Editing a minibinder against a bacterial 8-oxo-dGTP diphosphatase

The starting design is a 91-residue minibinder that rests two helices against a bacterial 8-oxo-dGTP diphosphatase. All structures and binding effects here are predicted, and none is measured.

Target: MVSDQSPVNVVAGVLWRAGRLLVTRRADDDPLGPVWEFPGGKVEPGETPARALARELREELGVDVEVGEELERIRHDYDHVSITLIVLRCPRFAGEPEGREGQALAWLRPDELADYRFPAADAQLLARLPALAVRWAAEGGV

Starting binder: SKLSEEELDELVDKLIEVYLKYKEKAKEEPEKFEEYMKEMYEEIKKVNPIYAFAVMIMFKFLNMNMVFGGEDVSEEMARRMLKNLIRQLQQ

Computed backbone of the complex, before any changes:
């Protein structure tokens, strides 16, 4: 494994609808069971995080999102790569999400998240989401 | 009400000790994972009840990944994540 690769920026979107958060799971053959994630992808050179997220969600889910506030920006150092995870709120979107790349979708309440497997990189966001969801419900539930 | 940096470091040290204790227990006896996460939560509450629920969630997800074949984060990374979480909760 080569450790000379440039740091990678990854975006993930938090889509909120009717008290639920959109998570996805790749079609997989993982012997330990499915791993869920927040939808997103790599930021391309010259691309802002917001543009990258909008592009990825259109491609993967077929939705046009309004990209809102940055919720998280944290660097995760692994043995062979450093990843900066940038999590963005998506308060509004047009279209009905569908797994255009074969992924499964689920709309989970914040209190259901602990029942699912997520990558370790999401642990900080997952810890915050119950409190964020209370705030977002008070703002009118978008 | 905000913790000084020294107070934050002391809190993080105590919480990381709890995390590492239950990481080891759950690794050795994965069939007792849920039992250990409940015990871990009780210990977290004794250290700091204000942030305990959020900290428990973070540690449970980190331990779930380590125990069940996901990526195991280093202690240094776990400390960084925990410190950042607590700072965000104080805002």
């Amino acid at each position: 494994m080569v450790s000379d690769q440039s740091p990678v920026n990854v975006v993930a979107g938090v889509l909120w609808r009717a008290g639920r958060l959109l998570v996805t799971r790749r079609a997989d053959d993982d012997p330990l069971g499915p791993v869920w994630e927040f939808p997103g992808g790599k930021v391309e050179p010259g691309e802002t995080p917001a543009r990258a997220l909008a592009r990825e969600l259109r491609e993967e889910l077929g939705v046009d999102v309004e990209v809102g506030e940055e919720l998280e920006r944290i660097r995760h150092d692994y043995d062979h790569v450093s990843i900066t995870l940038i999590v963005l709120r998506c308060p509004r979107f047009a279209g009905e999400p569908e797994g255009r790349e074969g992924q499964a979708l689920a709309w989970l309440r914040p209190d259901e998240l602990a029942d699912y497997r997520f990558p370790a990189a999401d642990a900080q966001l997952l810890a915050r989401l119950p409190a964020l969801a209370v705030r977002w419900a008070a703002e009118g539930g978008v | 009400s905000k913790l000084s940096e020294e107070e934050l470091d002391e809190l993080v040290d105590k919480l990381i000790e709890v995390y590492l204790k239950y990481k080891e227990k759950a690794k050795e006896e994965p069939e007792k994972f849920e039992e250990y996460m409940k015990e871990m939560y009780e210990e977290i509450k004794k250290v700091n009840p204000i942030y305990a629920f959020a900290v428990m969630i973070m540690f449970k997800f980190l331990n779930m990944n380590m125990v069940f074949g996901g990526e195991d984060v280093s202690e240094e990374m776990a400390r960084r994540m925990l410190k950042n979480l607590i700072r965000q909760l104080q805002q």

Binder helix 3 lays I57, M58, F61 and L62 on a largely nonpolar helical face that includes target A123, L126 and A127, while binder N65 hydrogen-bonds to the backbone of target F118 in the adjoining loop. Helix 4 runs from the target strand around I74 and H76 to target Q124 and R128. Each round makes one binder edit to the reference, the best design so far.

Round 1. Problem: What does K60P do in helix 3? Solution: The modelled interface deteriorates sharply. K60 only grazes target A114, yet with proline there the binder has no reliable placement. Proline lacks a backbone amide hydrogen and bends helices, so it probably disturbs the helix that carries much of the interface.

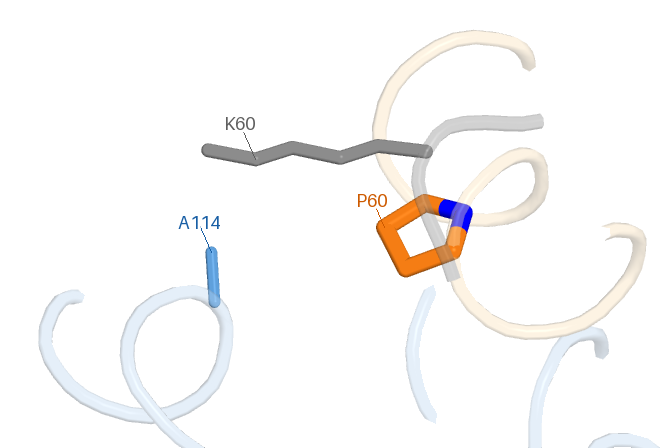
K60P near target A114, with the variant laid onto the earlier pose; close-ups show the old side chain gray, the new one orange and target residues blue. The close-ups each come from a single predicted structure, whose polar contacts are dashed; some don't hold up in repeat predictions, and the text doesn't count them.

Round 2. Problem: How does E71A fare in the loop between helices 3 and 4? Solution: The modelled interface deteriorates. E71 lies against target Y78, whereas alanine only brushes target A120. Binder Q88 also loses its hydrogen bond to target E72. Alanine seems too short to span the gap to the tyrosine.

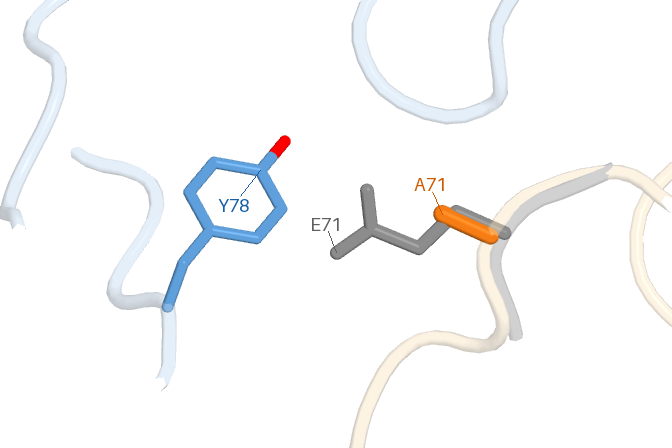
E71A with target Y78.

Round 3. Problem: What follows from R80W in helix 4? Solution: The edit makes the modelled interface deteriorate. R80 forms a salt bridge with target D77 and a hydrogen bond to the backbone of target R75. Tryptophan trades both for contact with target I74, and binder Q88 again loses target E72. This strand edge appears to suit a positive hydrogen-bond donor better than a large ring.

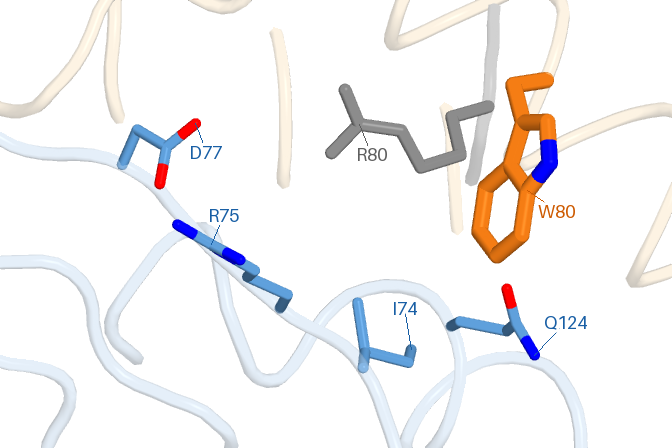
R80W with target I74, R75, D77 and Q124.

Round 4. Problem: What is the effect of A54E in helix 3? Solution: Here the modelled interface deteriorates. Both side chains make only faint contact with target A127, but binder E71 leaves target Y78 and binder R80 loses its bond to the target R75 backbone. A longer, charged residue beside a nonpolar surface may nudge the binder aside.

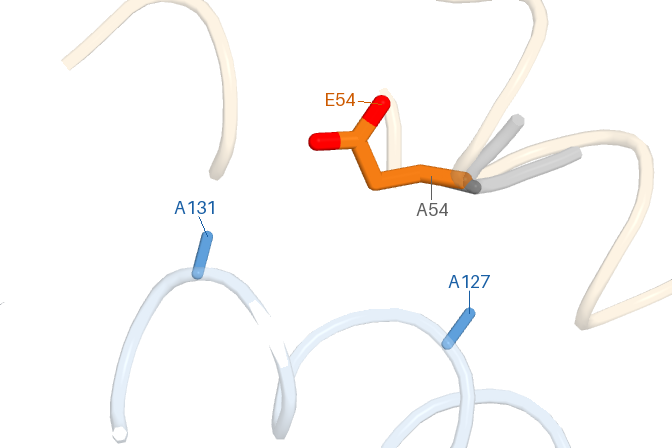
A54E with target A127 and A131.

Round 5. Problem: How does K60R compare with the reference? Solution: The modelled interface improves, and R60 is carried forward. Like lysine, arginine just skims target A114, and unlike proline it suits a helix. Binder E71 swaps its contact with target Y78 for a hydrogen bond to the target A120 backbone, while binder Q88 loses its bond to target E72. These shifts do not clearly explain the gain.

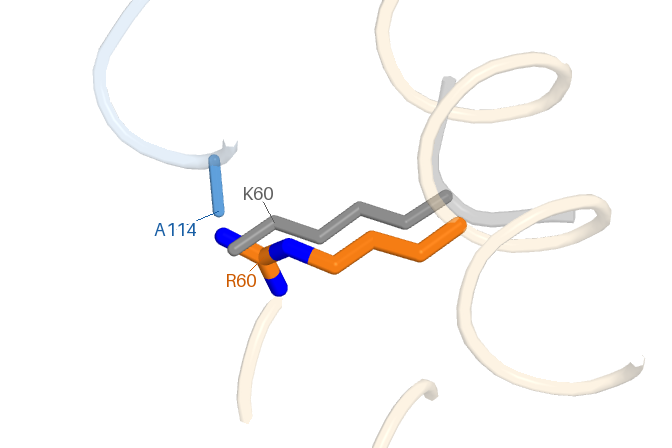
K60R with target A114.

Round 6. Problem: What happens with M77K in helix 4? Solution: A large deterioration of the modelled interface follows. Lysine keeps methionine's contact with target H76 and adds a hydrogen bond to target Y78, but binder R80 loses its salt bridge with target D77. A second positive charge one turn from R80 may unsettle that pairing.

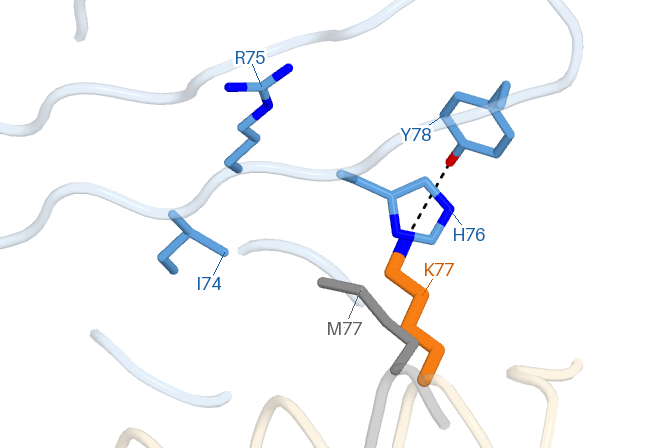
M77K with target I74, R75, H76 and Y78.

Round 7. Problem: What does L62K do in helix 3? Solution: The modelled interface deteriorates severely. L62 covers target A120 and A123, and the lysine variant cannot be positioned with confidence. Alanine side chains offer a charge no partner, so lysine would probably give up its water without compensation.

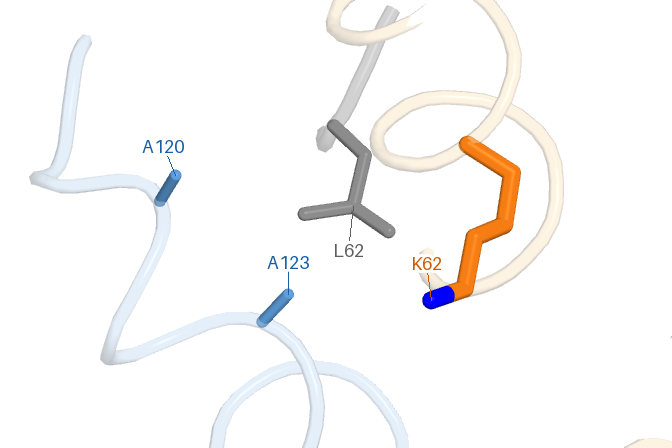
L62K with target A120 and A123.

Round 8. Problem: How does Q88M fare in helix 4? Solution: The modelled interface is essentially unchanged, and the reference stays. Q88 hydrogen-bonds to target Q124 and R128, while methionine simply rests against target E72 and R128. Binder E71 loses its bond to target A120, and binder R80 nears the like-charged target R75. Glutamine's hydrogen bonds look replaceable.

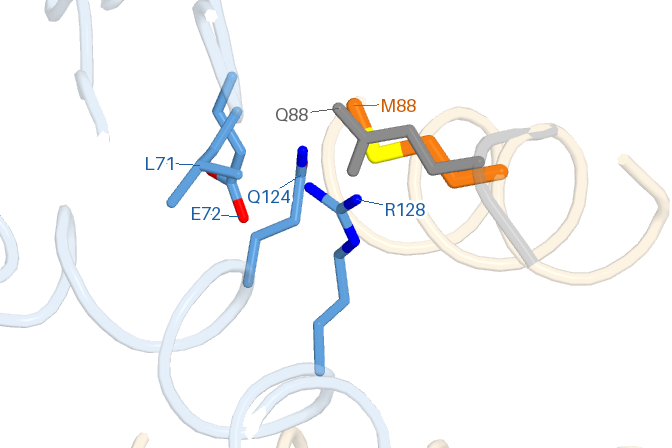
Q88M with target L71, E72, Q124 and R128.

Round 9. Problem: What comes of L62R? Solution: The modelled interface deteriorates heavily. Leucine's fit over target A120 and A123 gives way to a complex with no dependable arrangement. Arginine and lysine behave alike here, which suggests that this nonpolar spot does not accommodate a long, positive side chain.

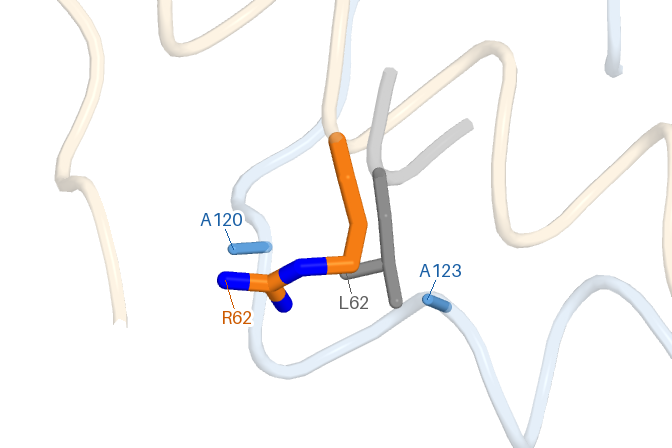
L62R with target A120 and A123.

Round 10. Problem: What does G70A do in the binder's loop? Solution: The modelled interface holds level, and G70 remains. Glycine and alanine each make marginal contact with target L32. This position at the rim apparently has room for a methyl group but little use for it.

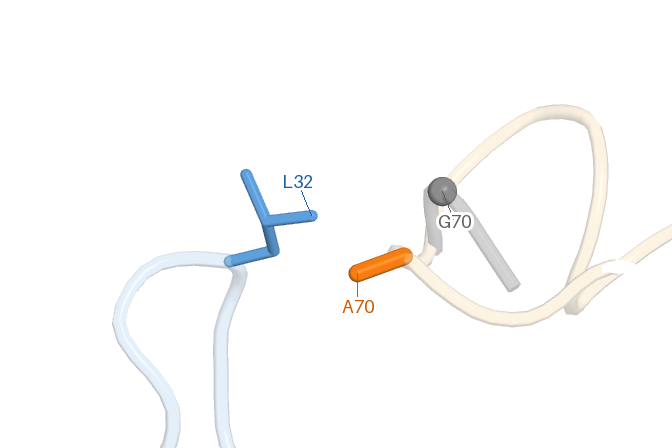
G70A with target L32.

Round 11. Problem: What is the effect of L85K in helix 4? Solution: The modelled interface deteriorates greatly. L85 nestles against target Q124, A127 and R128. With lysine the binder adopts a different pose, in which K85 forms a salt bridge with target D115. The original site, partly nonpolar and flanked by arginine, probably disfavors a positive charge.

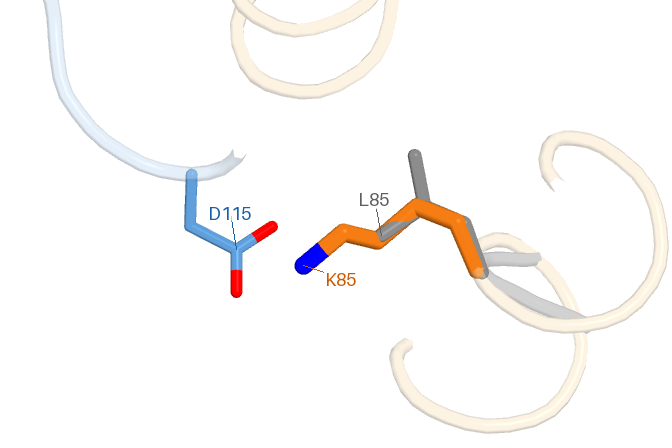
L85K with target D115, the old binder laid onto the new pose.

Round 12. Problem: How does F61Q fare in helix 3? Solution: This edit improves the modelled interface and joins the reference. F61 contacts target L113, A114, A123 and L126. Glutamine keeps the last two, touches target F118 and hydrogen-bonds to the backbone of target Y116 and F118; binder I57 also gains contact with target L126. The amide likely satisfies backbone groups in the loop that a phenyl ring cannot.

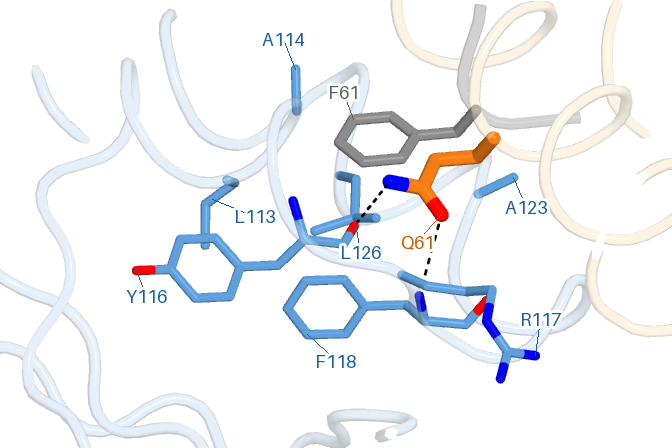
F61Q with target L113, A114, Y116, R117, F118, A123 and L126.

Round 13. Problem: What happens with N65H in helix 3? Solution: The modelled interface deteriorates steeply. Histidine retains asparagine's bond to the target F118 backbone and its contact with target P119, and also touches target A120 and bonds to its backbone. Binder Q61 no longer leans on target F118. The contacts hardly account for so large a loss, though the ring may fit this loop less well than a small amide.

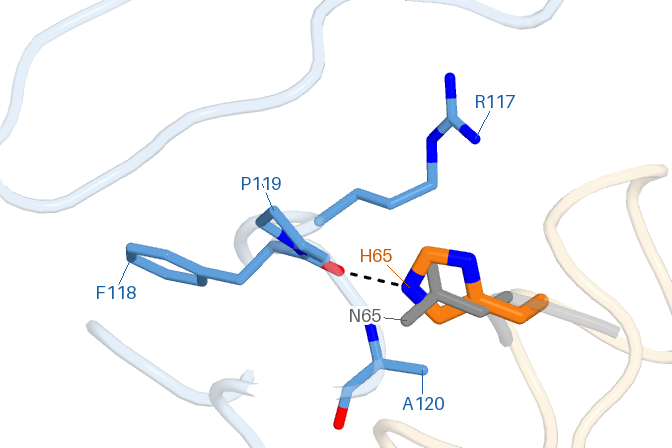
N65H with target R117, F118, P119 and A120.

Round 14. Problem: What follows from I57F in helix 3? Solution: The modelled interface deteriorates by a wide margin. I57 sits on target L126 and A127. Phenylalanine reaches these plus target L113, A114 and P130, and binder R80 gains contact with target R75. Nothing in those additions explains the outcome, but the ring may be too bulky for the helices to seat well.

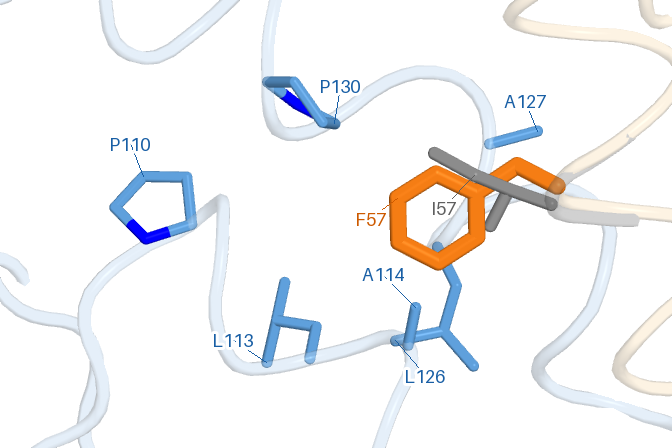
I57F with target P110, L113, A114, L126, A127 and P130.

Round 15. Problem: How does Q88L compare with the reference? Solution: The modelled interface improves, so L88 is kept. Leucine stays against target R128 without glutamine's hydrogen bond. Binder F68 gains a backbone bond to target R117 and binder E71 returns to target Y78, while binder Q61 loses side-on contact with target F118. Since methionine brought no gain, leucine's branched shape may matter more than nonpolar character alone.

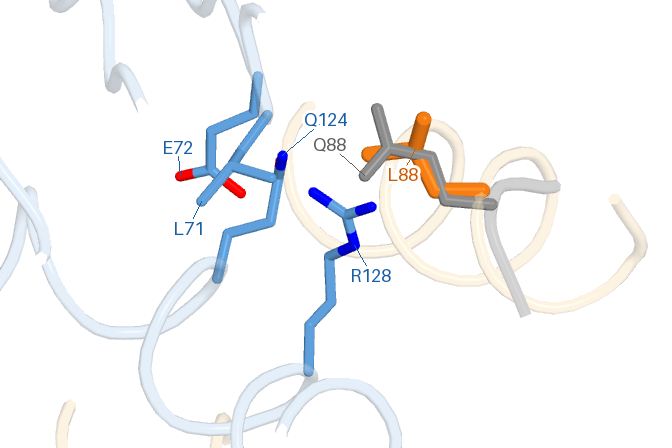
Q88L with target L71, E72, Q124 and R128.

Round 16. Problem: What does F68E do at the end of helix 3? Solution: The modelled interface changes little, and F68 stays. Glutamate preserves the backbone bond to target R117 and adds contact and a salt bridge with it. Binder R60 pairs with target D115, while binder M77 leaves target R75. The salt bridges may be too exposed to water to contribute much.

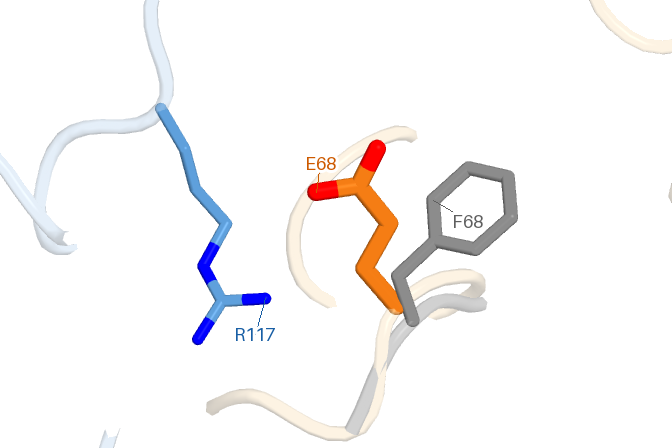
F68E with target R117.

Round 17. Problem: What comes of L85W? Solution: The deterioration of the modelled interface is large. Leucine fits among target Q124, A127 and R128, whereas tryptophan leaves the binder's placement uncertain. Taken with the lysine result, this suggests that the site needs a side chain both nonpolar and moderate in size.

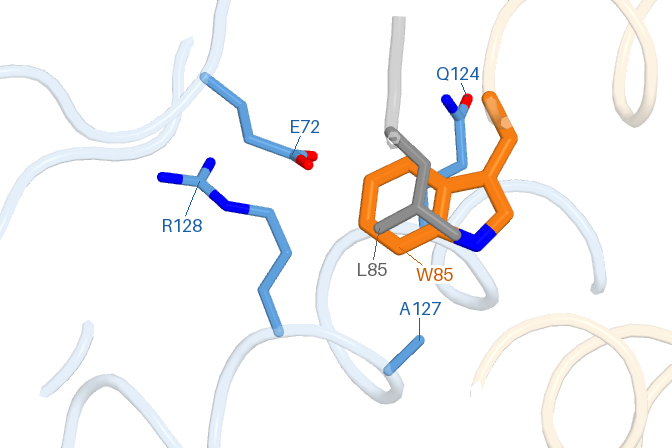
L85W with target E72, Q124, A127 and R128.

Round 18. Problem: What is the effect of A54S? Solution: The modelled interface stays about level, and A54 is retained. Serine keeps alanine's contact with target A127 and hydrogen-bonds to its backbone. Binder E71 gains a backbone bond to target A120, but binder N65 loses touch with that residue and binder F68 loses its bond to target R117. Unlike glutamate, a small neutral residue seems to fit.

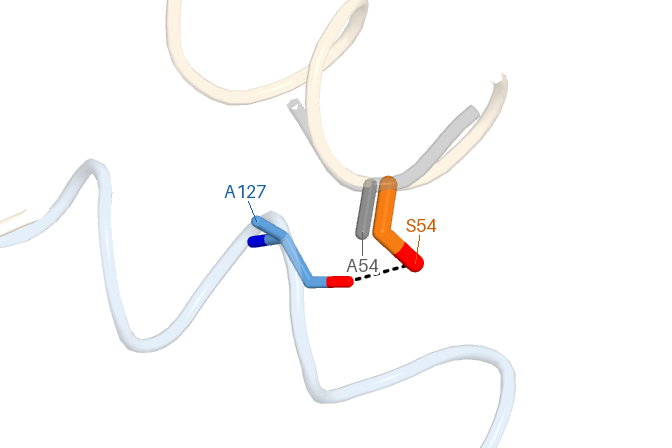
A54S with target A127.

Round 19. Problem: How does M58F fare in helix 3? Solution: No clear change appears in the modelled interface, so M58 stays. Both residues lie over target A123 and Q124. Binder R60 gains a salt bridge with target D115, while binder M77 and M81 lose contact with target R75 and A123, respectively. This spot appears to accept either nonpolar shape.

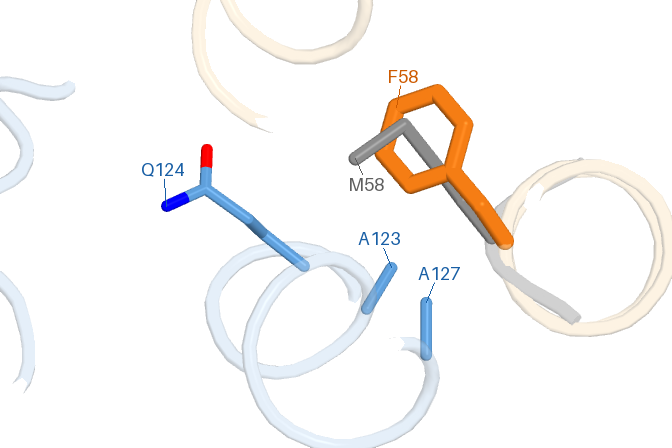
M58F with target A123, Q124 and A127.

The best design overall carries K60R, F61Q and Q88L. Its modelled interface is greatly improved over the start and is predicted with confidence. In this model, binder R60 hydrogen-bonds to the backbone of target A114.

Final binder: SKLSEEELDELVDKLIEVYLKYKEKAKEEPEKFEEYMKEMYEEIKKVNPIYAFAVMIMFRQLNMNMVFGGEDVSEEMARRMLKNLIRLLQQ

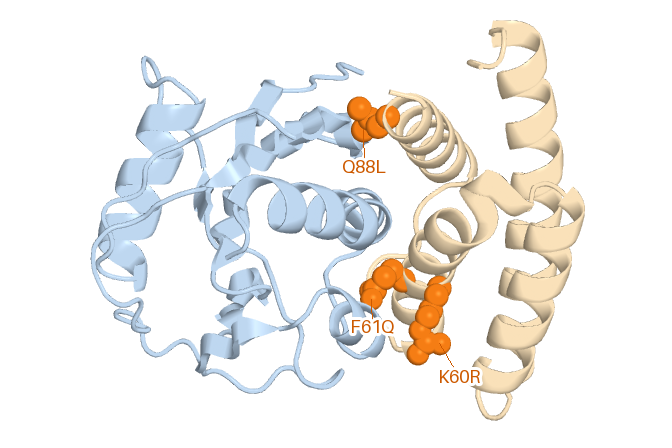
The whole final complex, with the target pale blue, the binder pale orange and side chains that differ from the start as orange spheres.

The predictions favor moderately sized nonpolar residues on the target helix that runs from A120 to R128: binder I57 on target L126 and A127, binder L62 on target A120 and A123, and binder L85 and L88 against target R128. Binder position 58 accepts methionine or phenylalanine, and position 54 suits a small, neutral residue.

Along the target's Y116 to F118 backbone, they favor amide side chains, binder Q61 and N65, with arginine nearby at binder position 60. At the target strand, they favor binder M77 against target H76, binder R80 paired with target D77, and binder E71 within reach of target Y78.

The predictions argue against proline at binder position 60, positive charge at 62, 77 or 85, glutamate at 54, and larger rings at 57, 65, 80 or 85. Extra contacts alone do not assure a better modelled interface, and a suitable size and polarity at each position appear to count for more.